# Designing a minibinder for an MmcQ/YjbR family protein

The target is a bacterial MmcQ/YjbR family DNA-binding protein.

Target sequence: MTTHDDVRRICSRLPGAVEGVDRFGFSVEVKGKFKGFLWTWAERIDPKKARVVNDSVLAIIVPGLAAKDAINQSDPDKYIIDPHYNGFPAVLVRLDAVDPEELEDLIVEAWRCKAPPALVKQYDTSTQ

Starting binder sequence: GRREERERLFRLIYRILRSEYRKLRREGRGSFSYLELAARAQQALARGEDFDEVLERALRRLQ

In silico complex, binder last:
């Protein structure tokens, strides 16, 4: 079982990653702009009402729609399918089902999708 | 069925790729995203390609 503190610990090691202000999530700063790579999922519980943040599920950016499909199929118990995310390259991972190592791998790859290439190279050469 | 068997084989490839990816990253190596390689492997299995050939190709590209 993983938590938001696990996410914070992982992101603390990623160059340029910053935590969001109003909603739990992380972005990487690129030339003064913030590019989000993970955030909490807003669930539609009542079709007549606004979506409600579900802190137990994390939306995480992936490299593309083919990767999204592969990840969702890798373990159907870990991932939520939400039609609102159709066509958008992110997976919805259950924090209570994903193991810490997989969560870290997903987050690092999400950051790599958004971070400037120079920061990615810096990270790759500095990791031990 | 054949669909279920392909899905089981893909899950095995996915676990193997993640394991090798983490090993390479601890060594400061790796030239390809394991997520992209997993996507290619899933598509190759769906086309009916042989499991051992798909796995070997993915592992080679990962390095």
């Amino acid at each position: 079982m993983t938590t938001h503190d696990d996410v914070r610990r992982i992101c603390s090691r990623l160059p340029g990653a910053v935590e969001g202000v109003d909603r739990f999530g992380f972005s990487v700063e690129v030339k003064g702009k913030f590019k989000g790579f993970l955030w909490t999922w807003a669930e539609r519980i009542d079709p007549k009402k606004a979506r409600v943040v579900n802190d137990s599920v994390l939306a995480i950016i992936v490299p593309g729609l083919a990767a999204k499909d592969a990840i969702n199929q890798s373990d159907p118990d870990k991932y939520i399918i939400d039609p609102h995310y159709n066509g958008f390259p992110a997976v919805l991972v259950r924090l209570d089902a994903v193991d810490p190592e997989e969560l870290e791998d997903l987050i690092v790859e999400a950051w790599r999708c958004k971070a400037p290439p120079a920061l990615v190279k810096q990270y790759d050469t500095s990791t031990q | 069925g054949r669909r279920e068997e392909r899905e089981r084989l893909f899950r095995l490839i996915y676990r193997i790729l993640r394991s090798e990816y983490r090993k390479l990253r601890r060594e400061g190596r790796g030239s390809f995203s394991y997520l992209e390689l997993a996507a290619r492997a899933q598509q190759a299995l769906a086309r009916g390609e042989d499991f051992d050939e798909v796995l070997e190709r993915a592992l080679r590209r990962l390095q």

All structures and binding effects described here come from computational prediction, not from laboratory measurement.

1. The first design makes the substitution R18A in the starting binder, our initial template. In helix 1, R18 forms salt bridges with the target's D99 and D105 and rests against its E102. Predicted binding is improved, and this design becomes the template. A18 makes no lasting contact, but the binder's Y34 gains a hydrogen bond to target D105, and its Q42 gains one to the backbone of target A70. Removing the arginine may let the interface settle more favorably, even though the binder's Y21 and L35 lose their respective contacts with target E109 and P63.

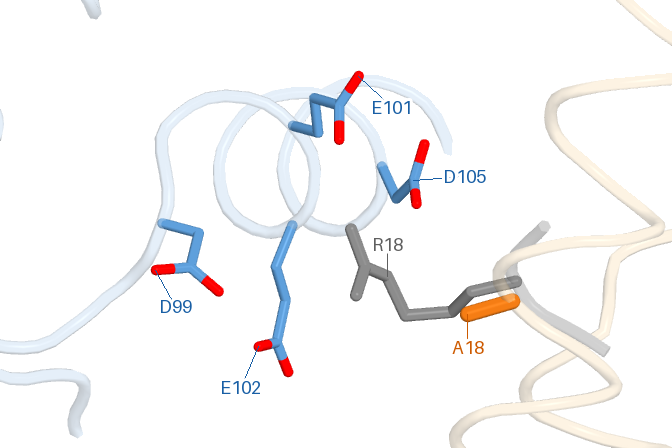
R18A beside target D99, E101, E102 and D105, with the old side chain in gray, the new one in orange and target residues in blue. Dashes in these pictures mark polar contacts in a single prediction; a bond that most other predictions lack is treated as absent in the text.

2. Q42L changes a helix 2 glutamine that lies against target A70 and hydrogen-bonds to its backbone and to target Q73. This improves predicted binding, so the template takes on L42. The leucine nestles against the target's D69, A70 and Q73, while binder R11 picks up contact with target P76. Nonpolar packing seems to be worth more here than the lost hydrogen bonds.

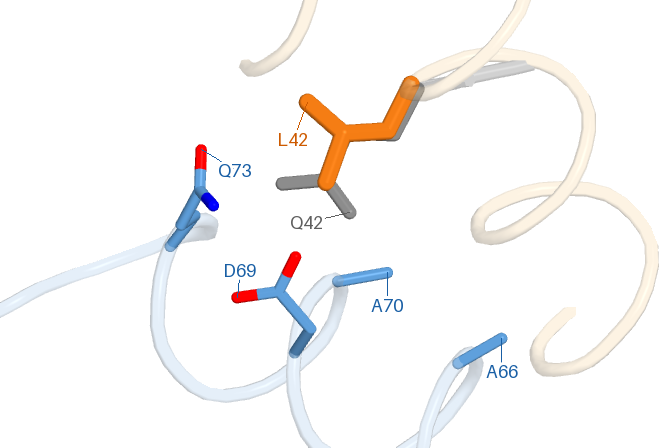
Q42L with target D69, A70 and Q73.

3. E36I replaces a helix 2 glutamate that touches target P63 and sits near the like charge of target E109. Predicted binding is sharply reduced, and the template keeps E36. The model finds no reliable bound arrangement. Removing a repulsive charge would normally help, so isoleucine's size or shape may be the problem.

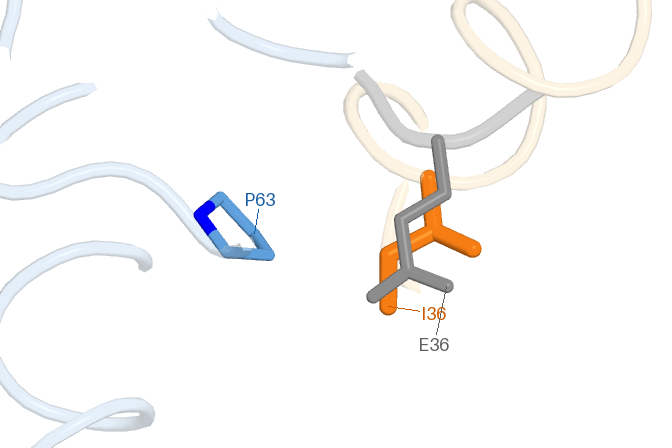
E36I next to target P63.

4. In helix 1, R25N swaps out an arginine that forms a salt bridge with target D105. The result is a large reduction in predicted binding, so R25 stays. The binder cannot be placed with confidence, perhaps because a short, neutral asparagine has neither the reach nor the charge for this acidic patch.

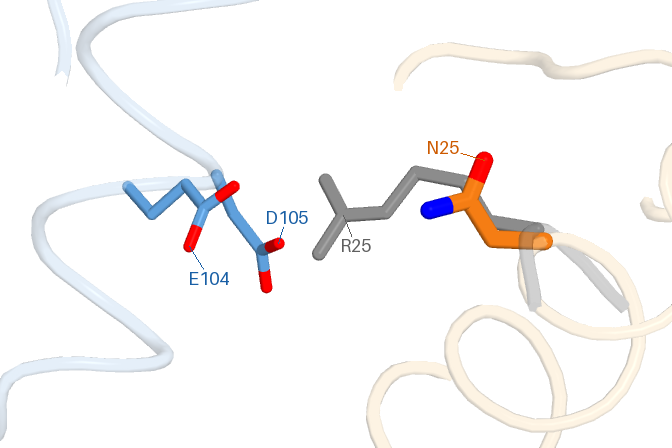
R25N overlaid on the template's pose, near target E104 and D105.

5. Y14N alters the helix 1 tyrosine that leans on target S74. Predicted binding is greatly reduced, and the substitution is dropped. No dependable complex emerges. Asparagine can still form hydrogen bonds, but it probably cannot cover the surface that the ring does.

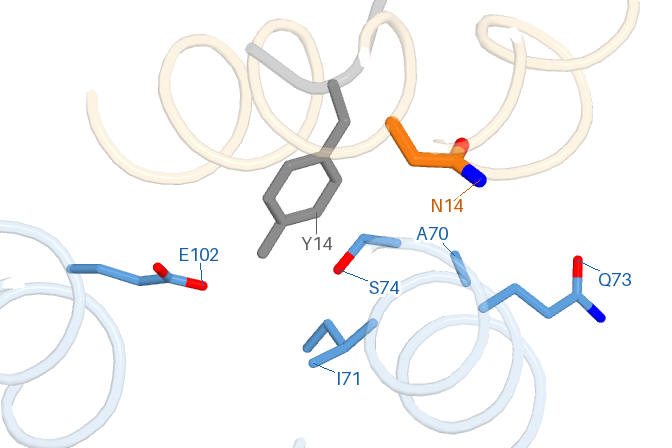
Y14N among target A70, I71, Q73, S74 and E102.

6. Y34R puts arginine in helix 2, where the tyrosine both presses against target D105 and hydrogen-bonds to it. This strongly reduces predicted binding, and Y34 is retained. The binder's position becomes uncertain. A positive charge looks like a natural partner for aspartate, but it apparently cannot replace the fit of a rigid ring tipped with a hydroxyl.

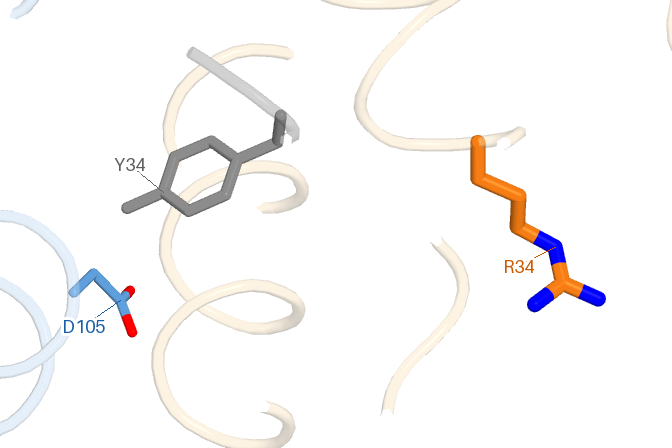
Y34R superimposed on the template's pose, beside target D105.

7. A39Q lengthens a small helix 2 side chain that sits against target A66. Predicted binding is much reduced, so alanine remains. There is no convincing bound structure to inspect, but the two helices likely approach too closely here to admit glutamine.

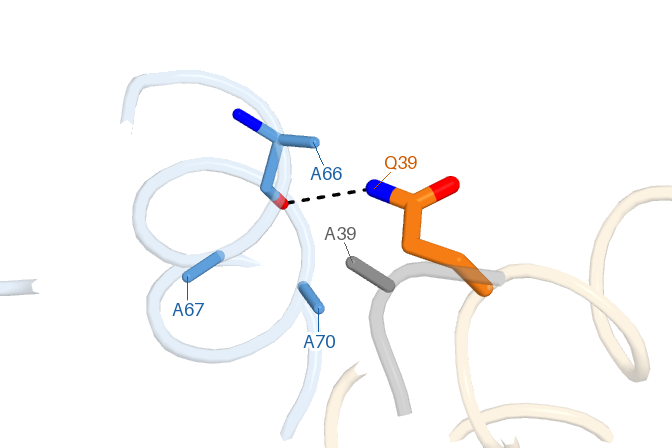
A39Q facing target A66, A67 and A70.

8. F10R exchanges the helix 1 phenylalanine lying across the target's A70, Q73 and S74 for arginine. The design is set aside, with predicted binding steeply reduced. It has no well-defined docking position, plausibly because a flat, water-avoiding surface gives way to a charge in a patch of neutral residues.

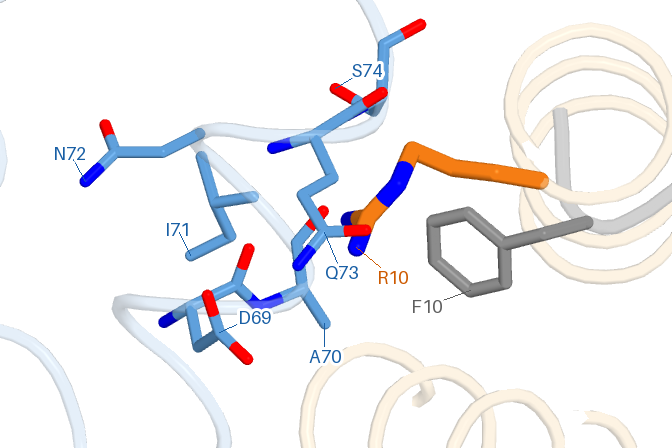
F10R laid over the template's pose, with target residues D69 through S74.

9. R22K changes a helix 1 arginine that rests on target E101 and forms salt bridges with it and target D105. Predicted binding is heavily reduced, and the template is left as it is. The model cannot settle on a complex. Since lysine is also positive, arginine's longer reach or broad hydrogen-bonding tip may be what matters.

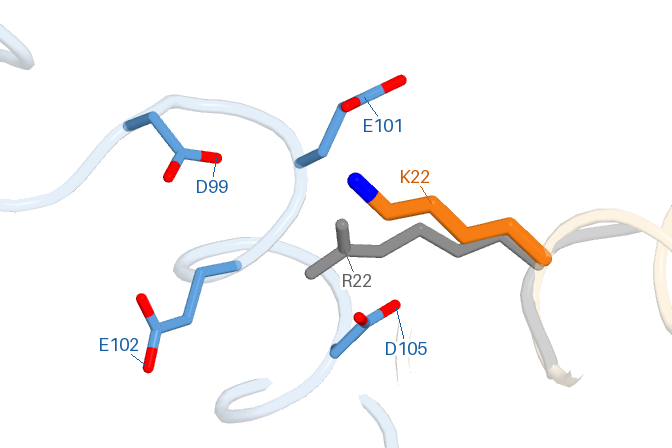
R22K placed on the template's pose, near target D99, E101, E102 and D105.

10. E36V returns to the binder glutamate that touches target P63 and lies near target E109. Predicted binding is improved, making this the new template. Valine keeps the P63 contact without the repulsive charge. Elsewhere, binder R26 gains a salt bridge to target E101, while binder R22 and R25 lose theirs to target E101 and D105, respectively. Isoleucine is only one carbon larger, so the contrast with E36I suggests a tight size limit, although the contacts do not establish one.

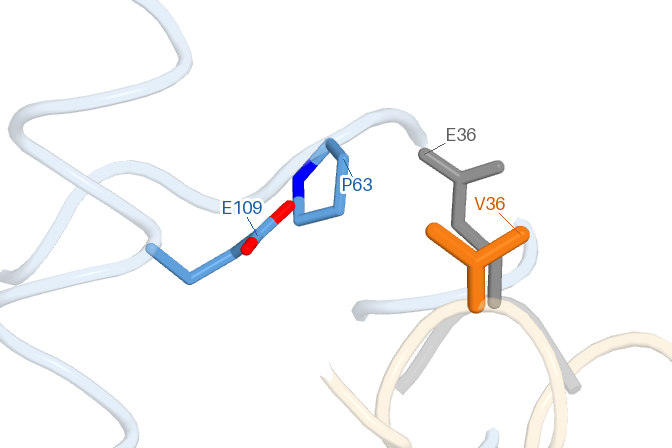
E36V with target P63 and E109.

11. R11H replaces a helix 1 arginine that hydrogen-bonds to the backbone of target Q73 and contacts target S74. With predicted binding greatly reduced, the template holds on to R11. No trustworthy placement is found, and histidine may simply be too short to reach that backbone.

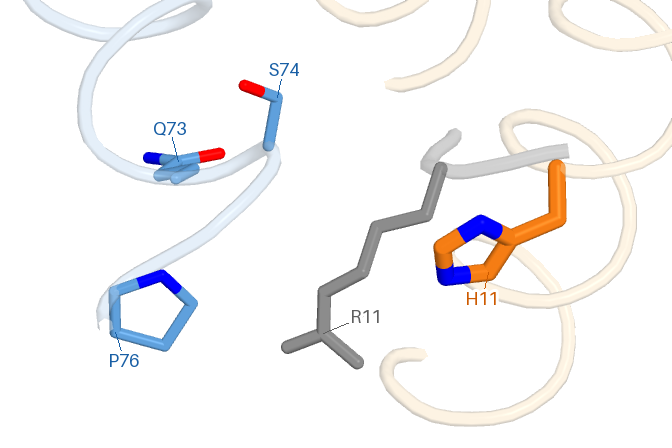
R11H near target Q73, S74 and P76.

12. K23E reverses the charge of a helix 1 residue that has no consistent contact with the target. Predicted binding is sharply reduced, so K23 stays. The complex becomes uncertain, which direct contacts do not explain. One possibility is that extra negative charge is unwelcome near such an acidic target surface.

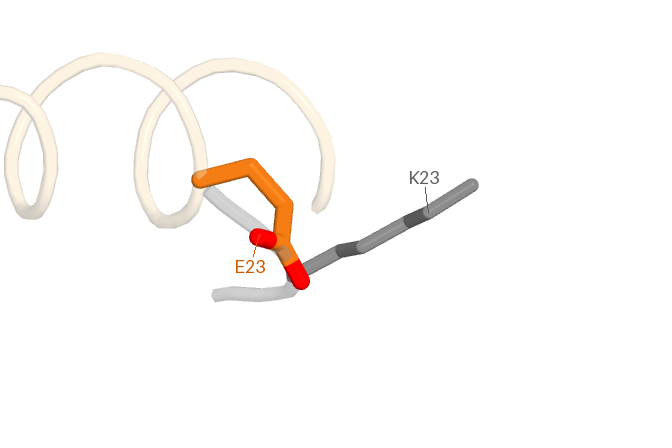
K23E, with no target residue close enough to draw.

13. E20Y introduces an aromatic ring at another helix 1 position without a stable target contact. A large reduction in predicted binding follows, and the substitution is discarded. The model loses confidence in where the binder sits. The contacts offer no reason, though an effect on the binder's own fold is conceivable.

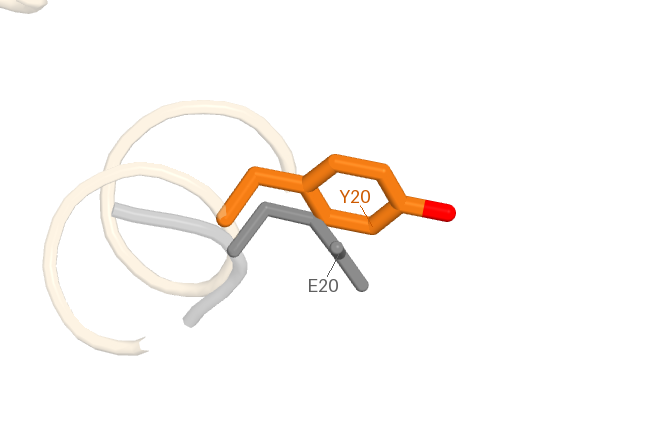
E20Y, with no target residue near enough to appear.

14. R22N revisits the binder arginine that now leans on target E101 and pairs with the charge of target D105. Predicted binding is strongly reduced, and R22 is kept. As with lysine, no reliable complex results, suggesting that this position needs arginine's shape as well as its charge.

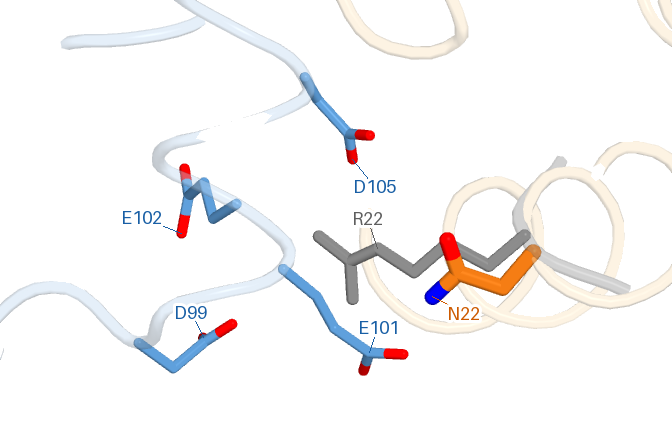
R22N overlaid on the template's pose, with target D99, E101, E102 and D105.

15. A46R puts a long, positive side chain in helix 2, where alanine makes no persistent target contact. This improves predicted binding, and R46 joins the template. It forms a salt bridge with target D69, probably extending the interface to a charge that alanine cannot reach.

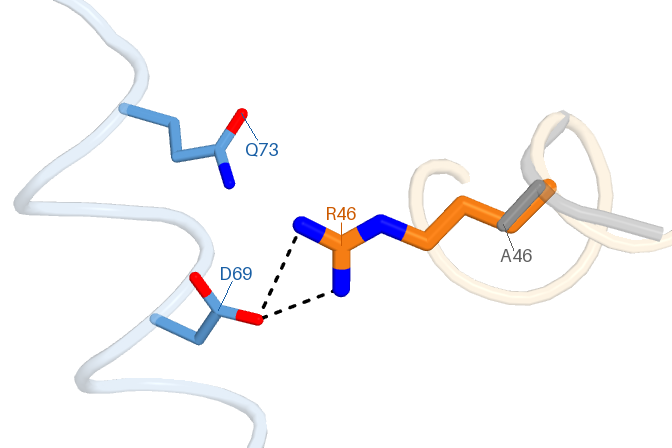
A46R beside target D69 and Q73.

16. Y34L substitutes leucine for the binder tyrosine that touches and hydrogen-bonds to target D105. Predicted binding is much reduced, so tyrosine remains. Leucine still touches D105, but the hydrogen bond is gone and the binder shifts. Its F10 no longer rests on target Q73, its Y14 loses a hydrogen bond to target E102, and its S33 stops packing against target E109. Together with Y34R, this suggests that tyrosine helps align the wider interface.

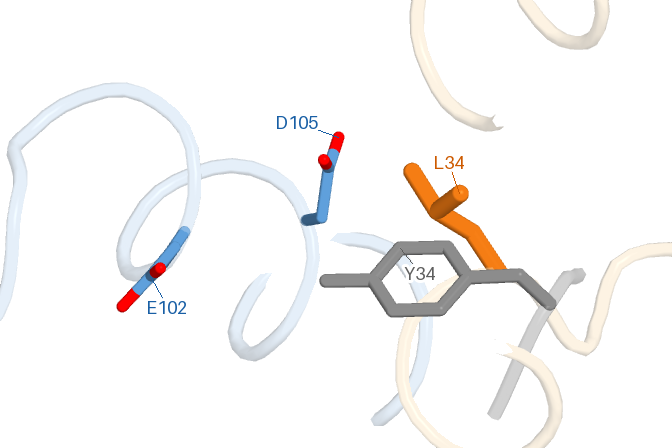
Y34L with target E102 and D105.

17. L35G removes a helix 2 side chain tucked against the target's I71 and E109. The change severely reduces predicted binding and is not carried forward. No clear binding mode remains. Glycine likely leaves a gap at the interface, and its flexibility may also weaken the helix.

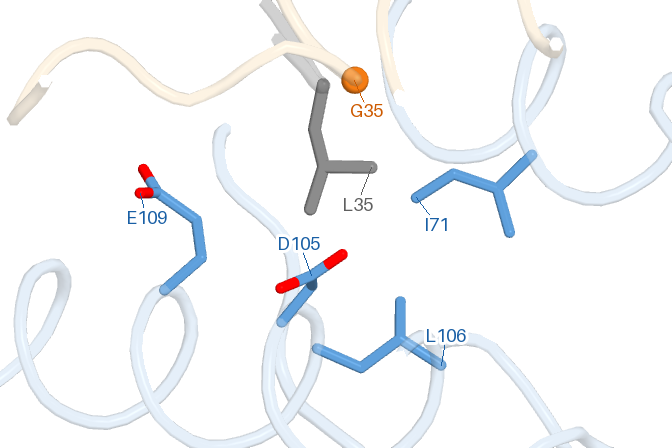
L35G superimposed on the template's pose, among target I71, D105, L106 and E109.

18. L42A trims the binder leucine that contacts the target's D69, A70 and Q73. Predicted binding is greatly reduced, and L42 stays. Alanine makes no lasting contact, and the salt bridge from binder R46 to target D69 disappears too. Given that leucine also outperforms glutamine, this site appears to need both bulk and nonpolar character.

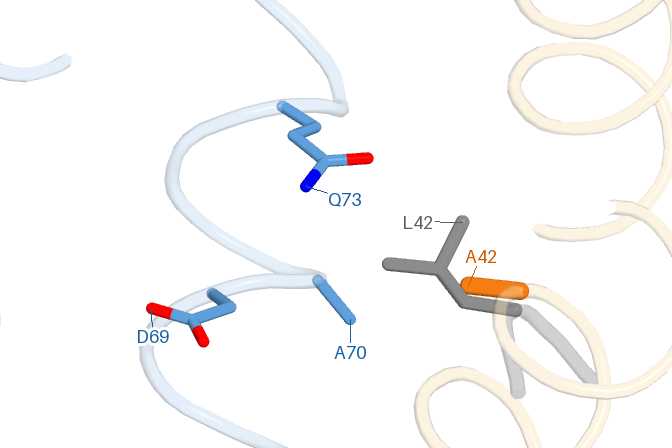
L42A facing target D69, A70 and Q73.

The best design overall is design 15, which combines R18A, E36V, Q42L and A46R. Its predicted binding is greatly improved over the starting binder, and its interface is modelled with confidence.

Final binder sequence: GRREERERLFRLIYRILASEYRKLRREGRGSFSYLVLAARALQALRRGEDFDEVLERALRRLQ

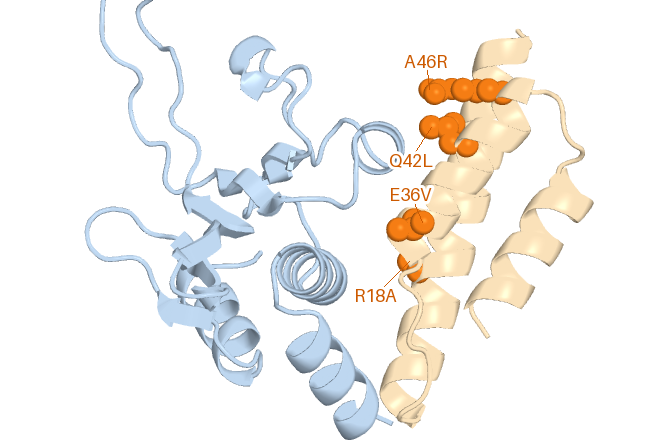
The final complex, with the target in pale blue, the binder in pale orange and side chains that differ from the start as orange spheres.

Against the target surface from P63 to S74, the predictions favor closely fitted, mostly nonpolar side chains. On the binder, that means aromatic rings at F10 and Y14, leucines at 35 and 42, a compact valine at 36 and a small alanine at 39. Binder arginines add polar links, with R11 reaching the backbone of target Q73 and R46 pairing with target D69.

Along the target's acidic helix, the predictions favor binder Y34, with its hydrogen bond to target D105, and arginines at 22 and 25. In the final model both arginines pair with target D105, and R25 also reaches target E104. The binder's Y21, R26, S31 and S33 make further contacts, but their importance is untested.

The predictions disfavor stripping away packing side chains, crowding positions 36 and 39, and treating similar residues as interchangeable. Even the binder's E20 and K23, which lack direct contacts, are risky to change. Nor is every salt bridge worth keeping: at binder position 18, the predictions prefer alanine to arginine.